The binder covers a stretch of β-strands and adjoining loops on a PEP-CTERM sorting domain-containing protein from Gammaproteobacteria. This surface mixes aromatic residues (Y39, W41, Y86, Y101, F105) with small ones (A71, T73, T75) and the acidic E69 and E85.

Target sequence: MKTRRTTTTLFCAGLFWLFGFSAQAATVAYEDVRFLEDYGWFTDPFQVSEAGTYTATLTDMQFPAPFLELAMTVTTSTQKLGLEEYSGFFDFEATPGTQYYLNVFYHADHIPELNQHLGLAGFDIRRVDGVDDVTAVPLPGAGLLMGSALVAFAGISRRKRLPA

The binder is a nanobody, numbered sequentially along its chain, and it starts as: QVQLQESGGGLVQAGGSLRLSCAASGNTSGVFLKGWYRQAPGKEREFVASIFNSGRARYADSVKGRFTISRDNAKNTVYLQMNSLKPEDTAVYYCAVYALILGDIPSFSRYWGQGTQVTVSS

Co-folded model of the target and the binder:
């Protein structure tokens, strides 16, 4: 008896389409999420399709535990364009036709339950348009986005006025 | 080339404290992931602590709460304050940094100091 399969499929498809369309804010040059074991480094080549300012973002997902050491740099064969130690980001300029490298050093922590050194990290390189890359997509709460900014400012002011 | 010189080791009774220093010289502008490692007799070199360019630090579980890493950028020096020392902290302590080596295949080079002996007597 399988009468509930058809109902779930319809709503899941709608949500999937909405999420997919909301990702048109910036050109993605590199995106990966990776489990990393023990310690080491890797280098991945990439190129860009558009000239401009790009943001490289390093994220320690802190799963199963935070990394002991983690760093990311973007280079060409002759230049270092940026470096971030641990979670963070930096901007760099890139042009089409140039070969770039994402270079990552890592040292994962020991996970006693697994008897293994393991960590999960994310790596993202995307173009910054000079226009806001979050509001290029109307979210199902477009008024919430503007309202949230005002509430955030009011919340900060309210926090200052509350004695405790 | 970057060169690292540790100092501050010695003999101390359990429960005591020591402060290690690591002075960096040469071309220090391109180094990253400054940290301390240690090697006990008959064991592999192990991570102790690291300090990131933001000032945030990470510690091995065995030293957390007892050791504090810090730095003085004006002196190109990294410190390790070791409190509540235990006999199992006995080791040669090494300062370490990494540098990126550019080329057709980028790579990382790790630089070590010569090490400083810490001996904790029971």
């Amino acid at each position: 008896m399988k009468t509930r399969r058809t109902t779930t499929t319809l709503f899941c498809a709608g949500l999937f389409w909405l999420f997919g369309f909301s990702a048109q804010a910036a050109t993605v040059a590199y995106e990966d999420v990776r489990f990393l074991e023990d310690y080491g480094w890797f280098t991945d080549p990439f190129q860009v399709s558009e000239a401009g300012t790009y943001t490289a973002t390093l994220t320690d997902m802190q799963f199963p535990a935070p990394f002991l050491e983690l760093a990311m740099t973007v280079t060409t064969s002759t230049q270092k364009l940026g470096l971030e130690e641990y979670s963070g980001f930096f901007d760099f300029e890139a042009t089409p036709g140039t070969q770039y490298y994402l270079n990552v050093f890592y040292h994962a922590d020991h996970i006693p339950e697994l008897n293994q050194h393991l960590g999960l990290a994310g790596f993202d390189i995307r173009r910054v348009d000079g226009v806001d890359d979050v509001t290029a997509v109307p979210l199902p709460g477009a008024g919430l986005l503007m309202g949230s900014a005002l509430v955030a400012f009011a919340g900060i002011s309210r926090r200052k006025r509350l004695p405790a | 080339q970057v060169q690292l010189q540790e100092s501050g080791g010695g003999l101390v009774q359990a429960g005591g404290s020591l402060r290690l220093s690591c002075a960096a010289s040469g071309n220090t502008s391109g180094v990253f992931l400054k940290g301390w490692y240690r090697q006990a007799p008959g064991k592999e070199r192990e991570f102790v602590a690291s300090i990131f360019n933001s000032g945030r630090a990470r510690y091995a579980d065995s030293v957390k709460g007892r050791f504090t890493i810090s730095r003085d950028n004006a002196k190109n020096t990294v410190y390790l304050q070791m409190n509540s020392l235990k006999p199992e902290d006995t080791a040669v302590y090494y300062c370490a940094v990494y540098a990126l080596i550019l080329g057709d295949i980028p790579s990382f080079s790790r630089y070590w100091g010569q090490g400083t002996q810490v001996t904790v007597s029971s």

Every structure and outcome here is computed, not measured. Each round applies one or more swaps to the parent, the best design so far.

## Round 1: position 52

Modelling places F52->V far below the parent. In CDR2, the binder's F52 lies against target E69, E85 and Y86. Valine keeps the last two but no longer reaches E69, and binder L33 loses its contacts with target A71 and F105. A broad ring probably fills this space in a way that a short, branched side chain cannot. F52 stays.

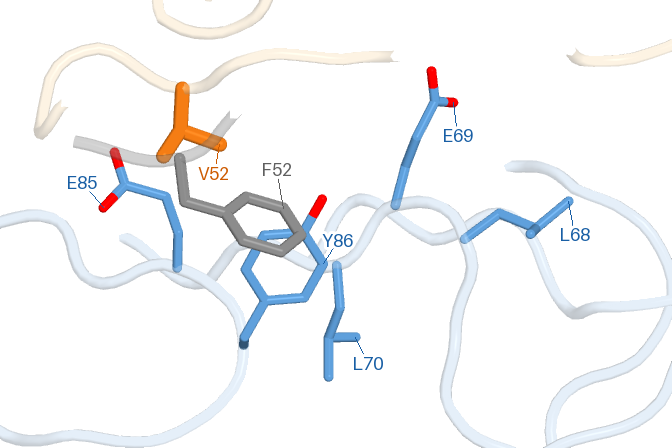
F52->V near target E69, E85 and Y86, with the old side chain in gray, the new one in orange and target residues in blue. Throughout, dashed lines are the polar contacts of just the one model drawn; a bond that most other predictions lack is treated as absent in the text.

## Round 2: position 105

With I105->P, predicted binding goes up. The binder's I105, in CDR3, has no lasting contact with the target, whereas proline rests against target Y101. Next door, binder D104 trades a backbone hydrogen bond to Y101 for one through its side chain. Proline often sits well against aromatic rings and restricts backbone motion, and either property could help here. This design becomes the parent.

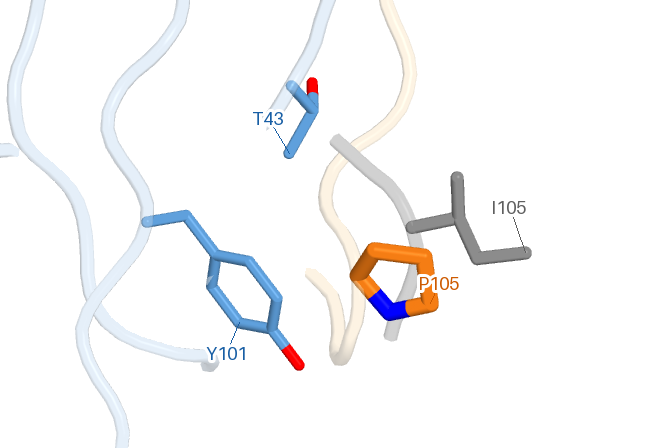
I105->P with target T43 and Y101.

## Round 3: positions 52 and 53

F52->E + N53->K leaves a much weaker predicted binder. Like valine, glutamate at 52 loses contact with target E69, and it also brings a negative charge toward an acidic patch. Lysine at 53 keeps the backbone hydrogen bond to target E85 but loses the one made by asparagine's side chain. The effects cannot be separated, though losing the ring fits round 1. Both swaps are dropped.

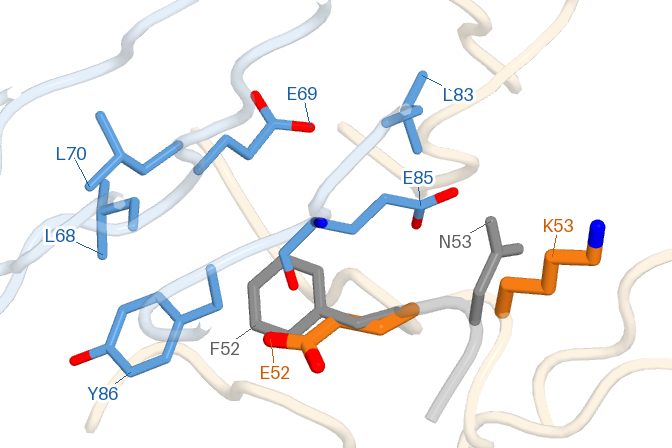
F52->E + N53->K beside target E69, E85 and Y86.

## Round 4: positions 56 and 98

R56->T + Y98->E ranks above the parent in the prediction. In CDR2, threonine keeps arginine's contact with target Y86 and adds a hydrogen bond to E85. In CDR3, glutamate still lies against target F105, as tyrosine did, and gains a hydrogen bond to Y39. Binder S50 also switches its hydrogen bond from the backbone of target L68 to E69. This round alone cannot divide the credit, and both swaps pass into the new parent.

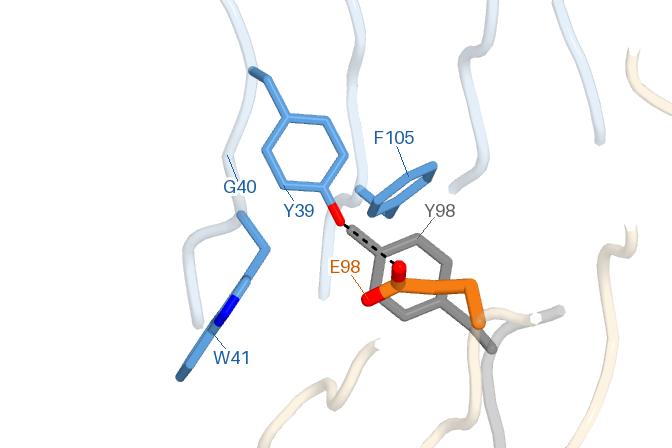
Y98->E with target Y39, W41 and F105.

## Round 5: positions 50 and 106

Computed binding falls with S50->I + P106->A. Isoleucine in CDR2 still touches target E69 but has no hydroxyl to hydrogen-bond with it. In CDR3, the binder's P106 nestles against target T43, Y101 and N103 and makes a backbone hydrogen bond to T43, while alanine only grazes the surface. Either loss could explain the decline, and neither swap is kept.

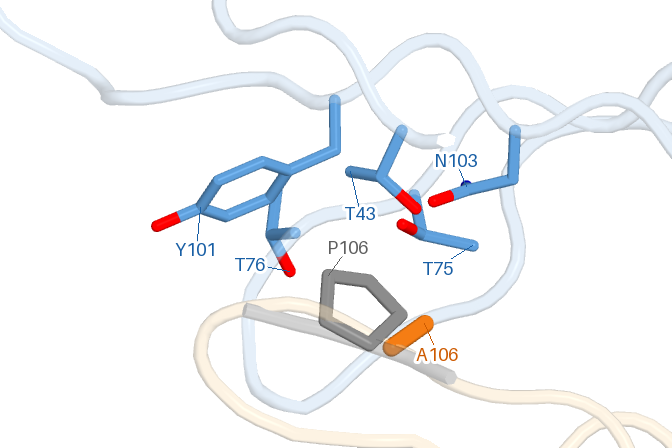
P106->A near target T43, Y101 and N103.

## Round 6: positions 50 and 58

S50->F + R58->K is predicted to make a far weaker binder. Phenylalanine gives up serine's hydrogen bond to target E69 and finds no stable partner. Lysine merely brushes target L68, where arginine lay against both L68 and Y86. The whole binder shifts, and its framework residue Y37 loses its own bond to E69. The large ring may not fit at 50, but the accompanying swap leaves that uncertain. The parent stands.

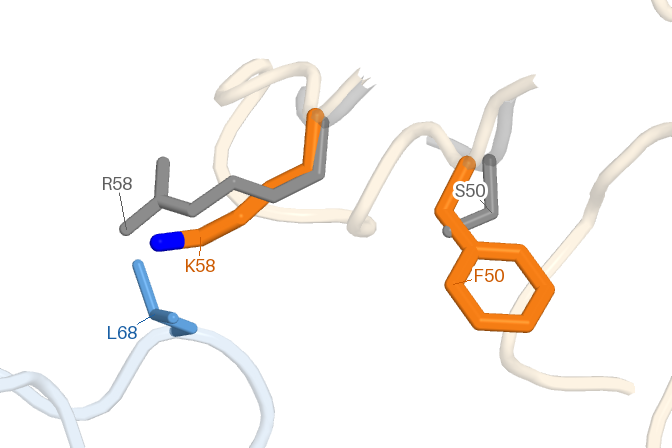
S50->F + R58->K near target L68, with the old binder overlaid on the new pose.

## Round 7: position 54

The calculation puts S54->G about level with the parent. Serine in CDR2 donates a hydrogen bond to target E85, and glycine makes no persistent contact. The bond seems dispensable, perhaps because binder T56 also bonds to E85, or because water can replace it at little cost. With no gain, the parent keeps S54.

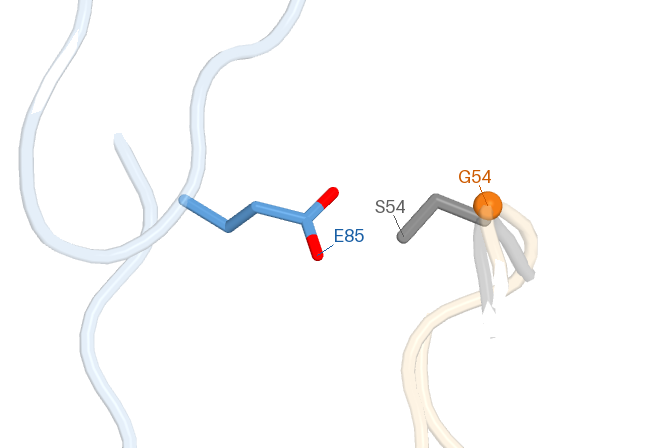
S54->G beside target E85.

## Round 8: position 98

Under E98->Y, predicted binding goes down. This swap restores the starting tyrosine while keeping T56, so it isolates position 98. Contact with target F105 survives, but the hydrogen bond to Y39 disappears, as does the one between binder S50 and target E69. Glutamate therefore earns its place in this parent, plausibly by accepting a bond from the hydroxyl of Y39. E98 stays.

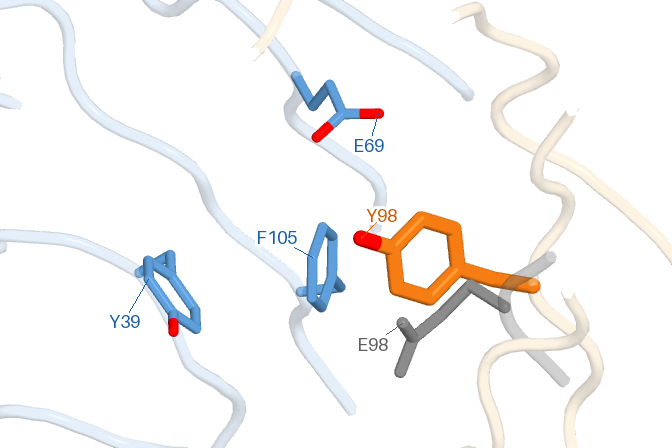
E98->Y with target Y39, E69 and F105.

## Round 9: positions 56 and 100

T56->H + L100->N yields a weaker binder in the model. Histidine loses threonine's hydrogen bond to target E85 and scarcely meets Y86. In CDR3, leucine spans target T73 and K80, whereas asparagine gains a hydrogen bond to T73 but lets go of K80. That new bond is evidently not enough to offset the pair's losses, and both swaps are discarded.

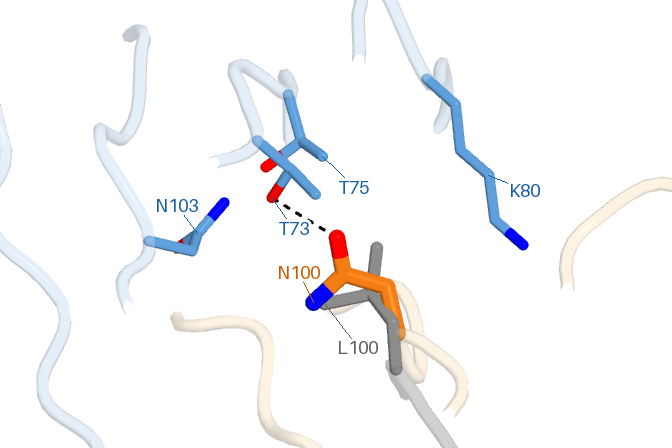
L100->N near target T73, T75, K80 and N103.

## Round 10: positions 56 and 108

Prediction ranks T56->Y + F108->V below the parent. Tyrosine touches target Y86 but, like histidine, makes no bond to E85. The binder's F108, in CDR3, lies across target W41, N103, V104 and F105, and valine reaches only W41. A lost hydrogen bond and reduced nonpolar coverage are both plausible causes. The parent is unchanged.

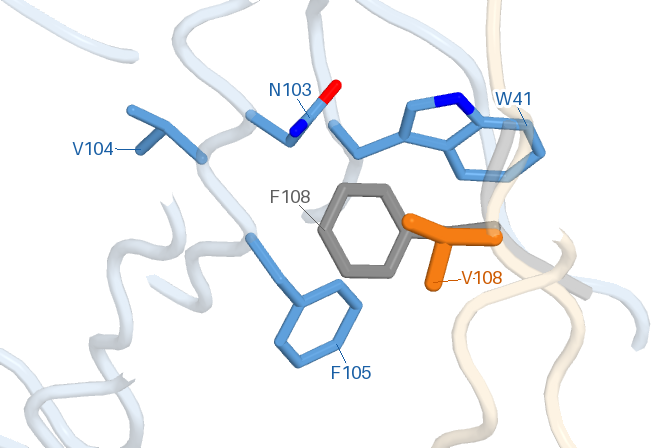
F108->V with target W41, N103, V104 and F105.

## Round 11: position 108

With F108->P alone, computed binding drops. Proline keeps contact with target W41 and F105 but loses N103 and V104, and farther away binder S50 loses its bond to target E69. Since proline helps at binder position 105, its value clearly depends on the site. Here the wide face of phenylalanine seems to be what counts, and F108 is retained.

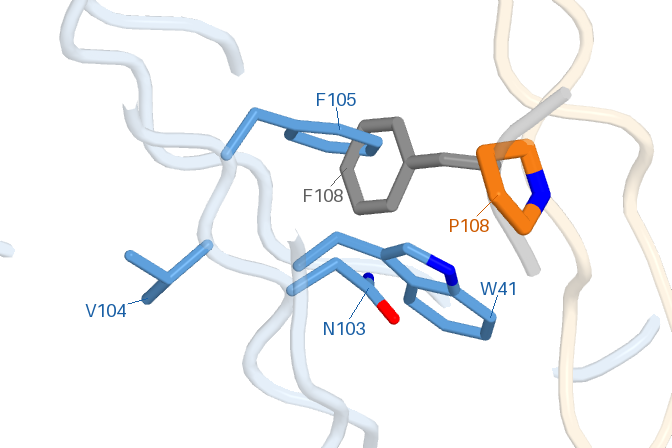
F108->P with target W41, N103, V104 and F105.

## Round 12: position 107

S107->Y leaves predicted binding about as good as before. Serine and tyrosine at this CDR3 position both touch target W41, and the ring picks up no further partner. Extra bulk appears to be tolerated without being useful, so the parent keeps S107.

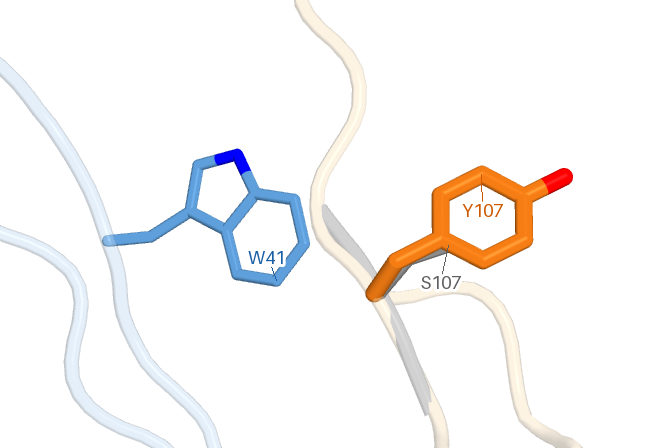
S107->Y beside target W41.

## Round 13: positions 106 and 108

The model places P106->K + F108->E far below the parent. Lysine only skims target W41, abandoning proline's contacts with T43, Y101 and N103. Glutamate holds none of phenylalanine's contacts. Charged side chains are costly to bury, which may explain why neither settles onto this largely aromatic patch. Their separate shares are unknown, and both are rejected.

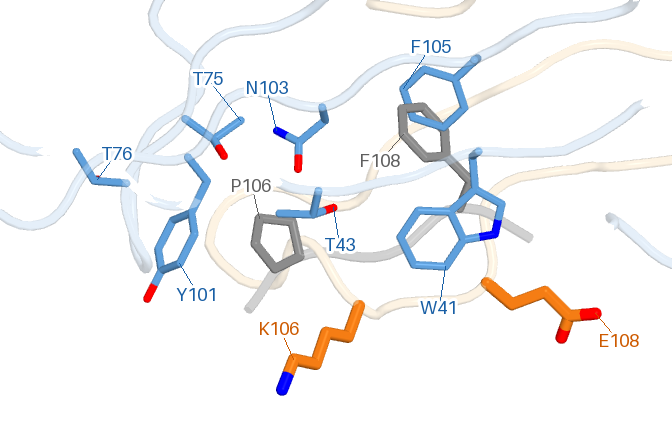
P106->K + F108->E near target W41, T43, Y101, N103 and F105.

## Round 14: position 32

After F32->L, computed binding is essentially flat. In CDR1, phenylalanine touches target A71, L83 and F105, while leucine keeps only L83. Elsewhere, binder F108 gains a backbone hydrogen bond to target W41. The contacts do not clearly explain the tie, but a smaller hydrophobic residue seems adequate here. The swap is not carried forward.

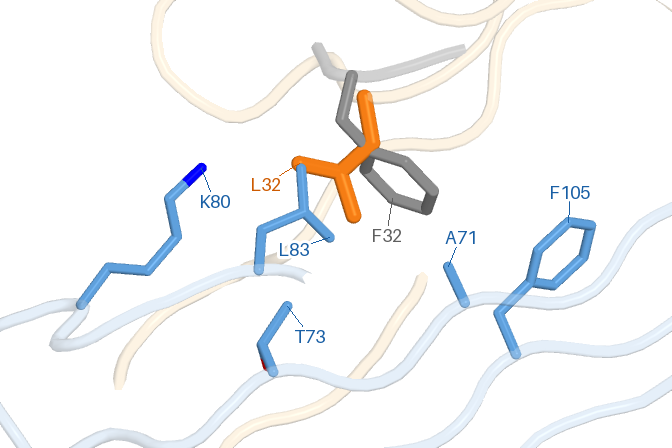
F32->L near target A71, L83 and F105.

## Round 15: position 102

L102->V gives an about equally good binder by prediction. Leucine in CDR3 rests on the target loop at T75, T78 and Q79. The shorter valine loses T75 but keeps the other two, which suggests that the extra reach adds little. The parent keeps L102.

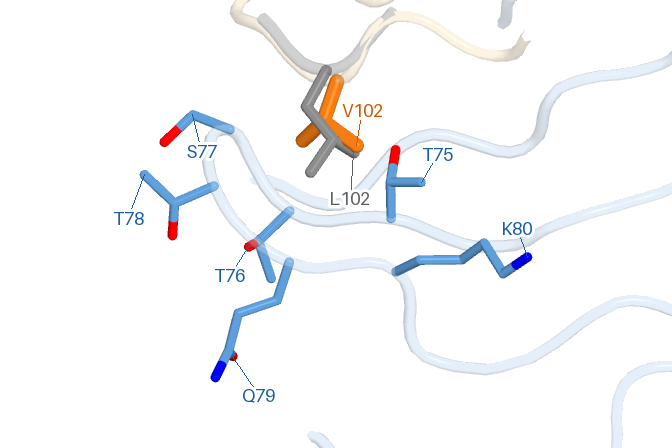
L102->V beside target T75, T78 and Q79.

## What the target wants

The best design is the one made in round 4, carrying I105->P + R56->T + Y98->E. It is predicted to bind far better than the starting nanobody, and its interface is modelled with confidence.

Final sequence: QVQLQESGGGLVQAGGSLRLSCAASGNTSGVFLKGWYRQAPGKEREFVASIFNSGTARYADSVKGRFTISRDNAKNTVYLQMNSLKPEDTAVYYCAVEALILGDPPSFSRYWGQGTQVTVSS

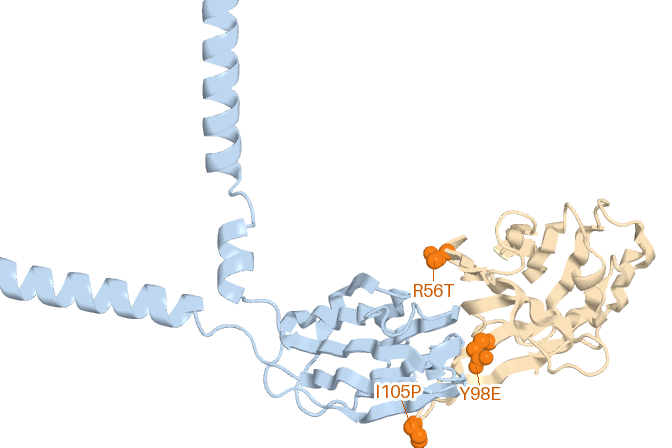
The final complex, with the target in pale blue, the binder in pale orange and the side chains that differ from the start as orange spheres.

The predictions favor broad aromatic side chains at two binder positions: F52 against target A71, E85 and Y86, and F108 across target W41 and N103 to F105. They also favor proline at binder position 105, against target Y101, and glutamate at 98, bonded to target Y39.

Around target E69 and E85, the predictions lean toward small hydroxyl-bearing residues, the binder's S50 and T56, with framework Y37 and CDR3 R110 also engaging E69. Binder R58, L100 and P106 look worth keeping too. For positions 50, 56, 58, 100 and 106, however, the evidence comes only from paired swaps.

Binder positions 32, 54, 102 and 107 each tolerate the one alternative tried, with no predicted gain. The changes to avoid are shrinking the rings at 52 or 108, restoring tyrosine at 98 and, less certainly, adding bulk at 50 or 56 or charge at 52, 106 or 108.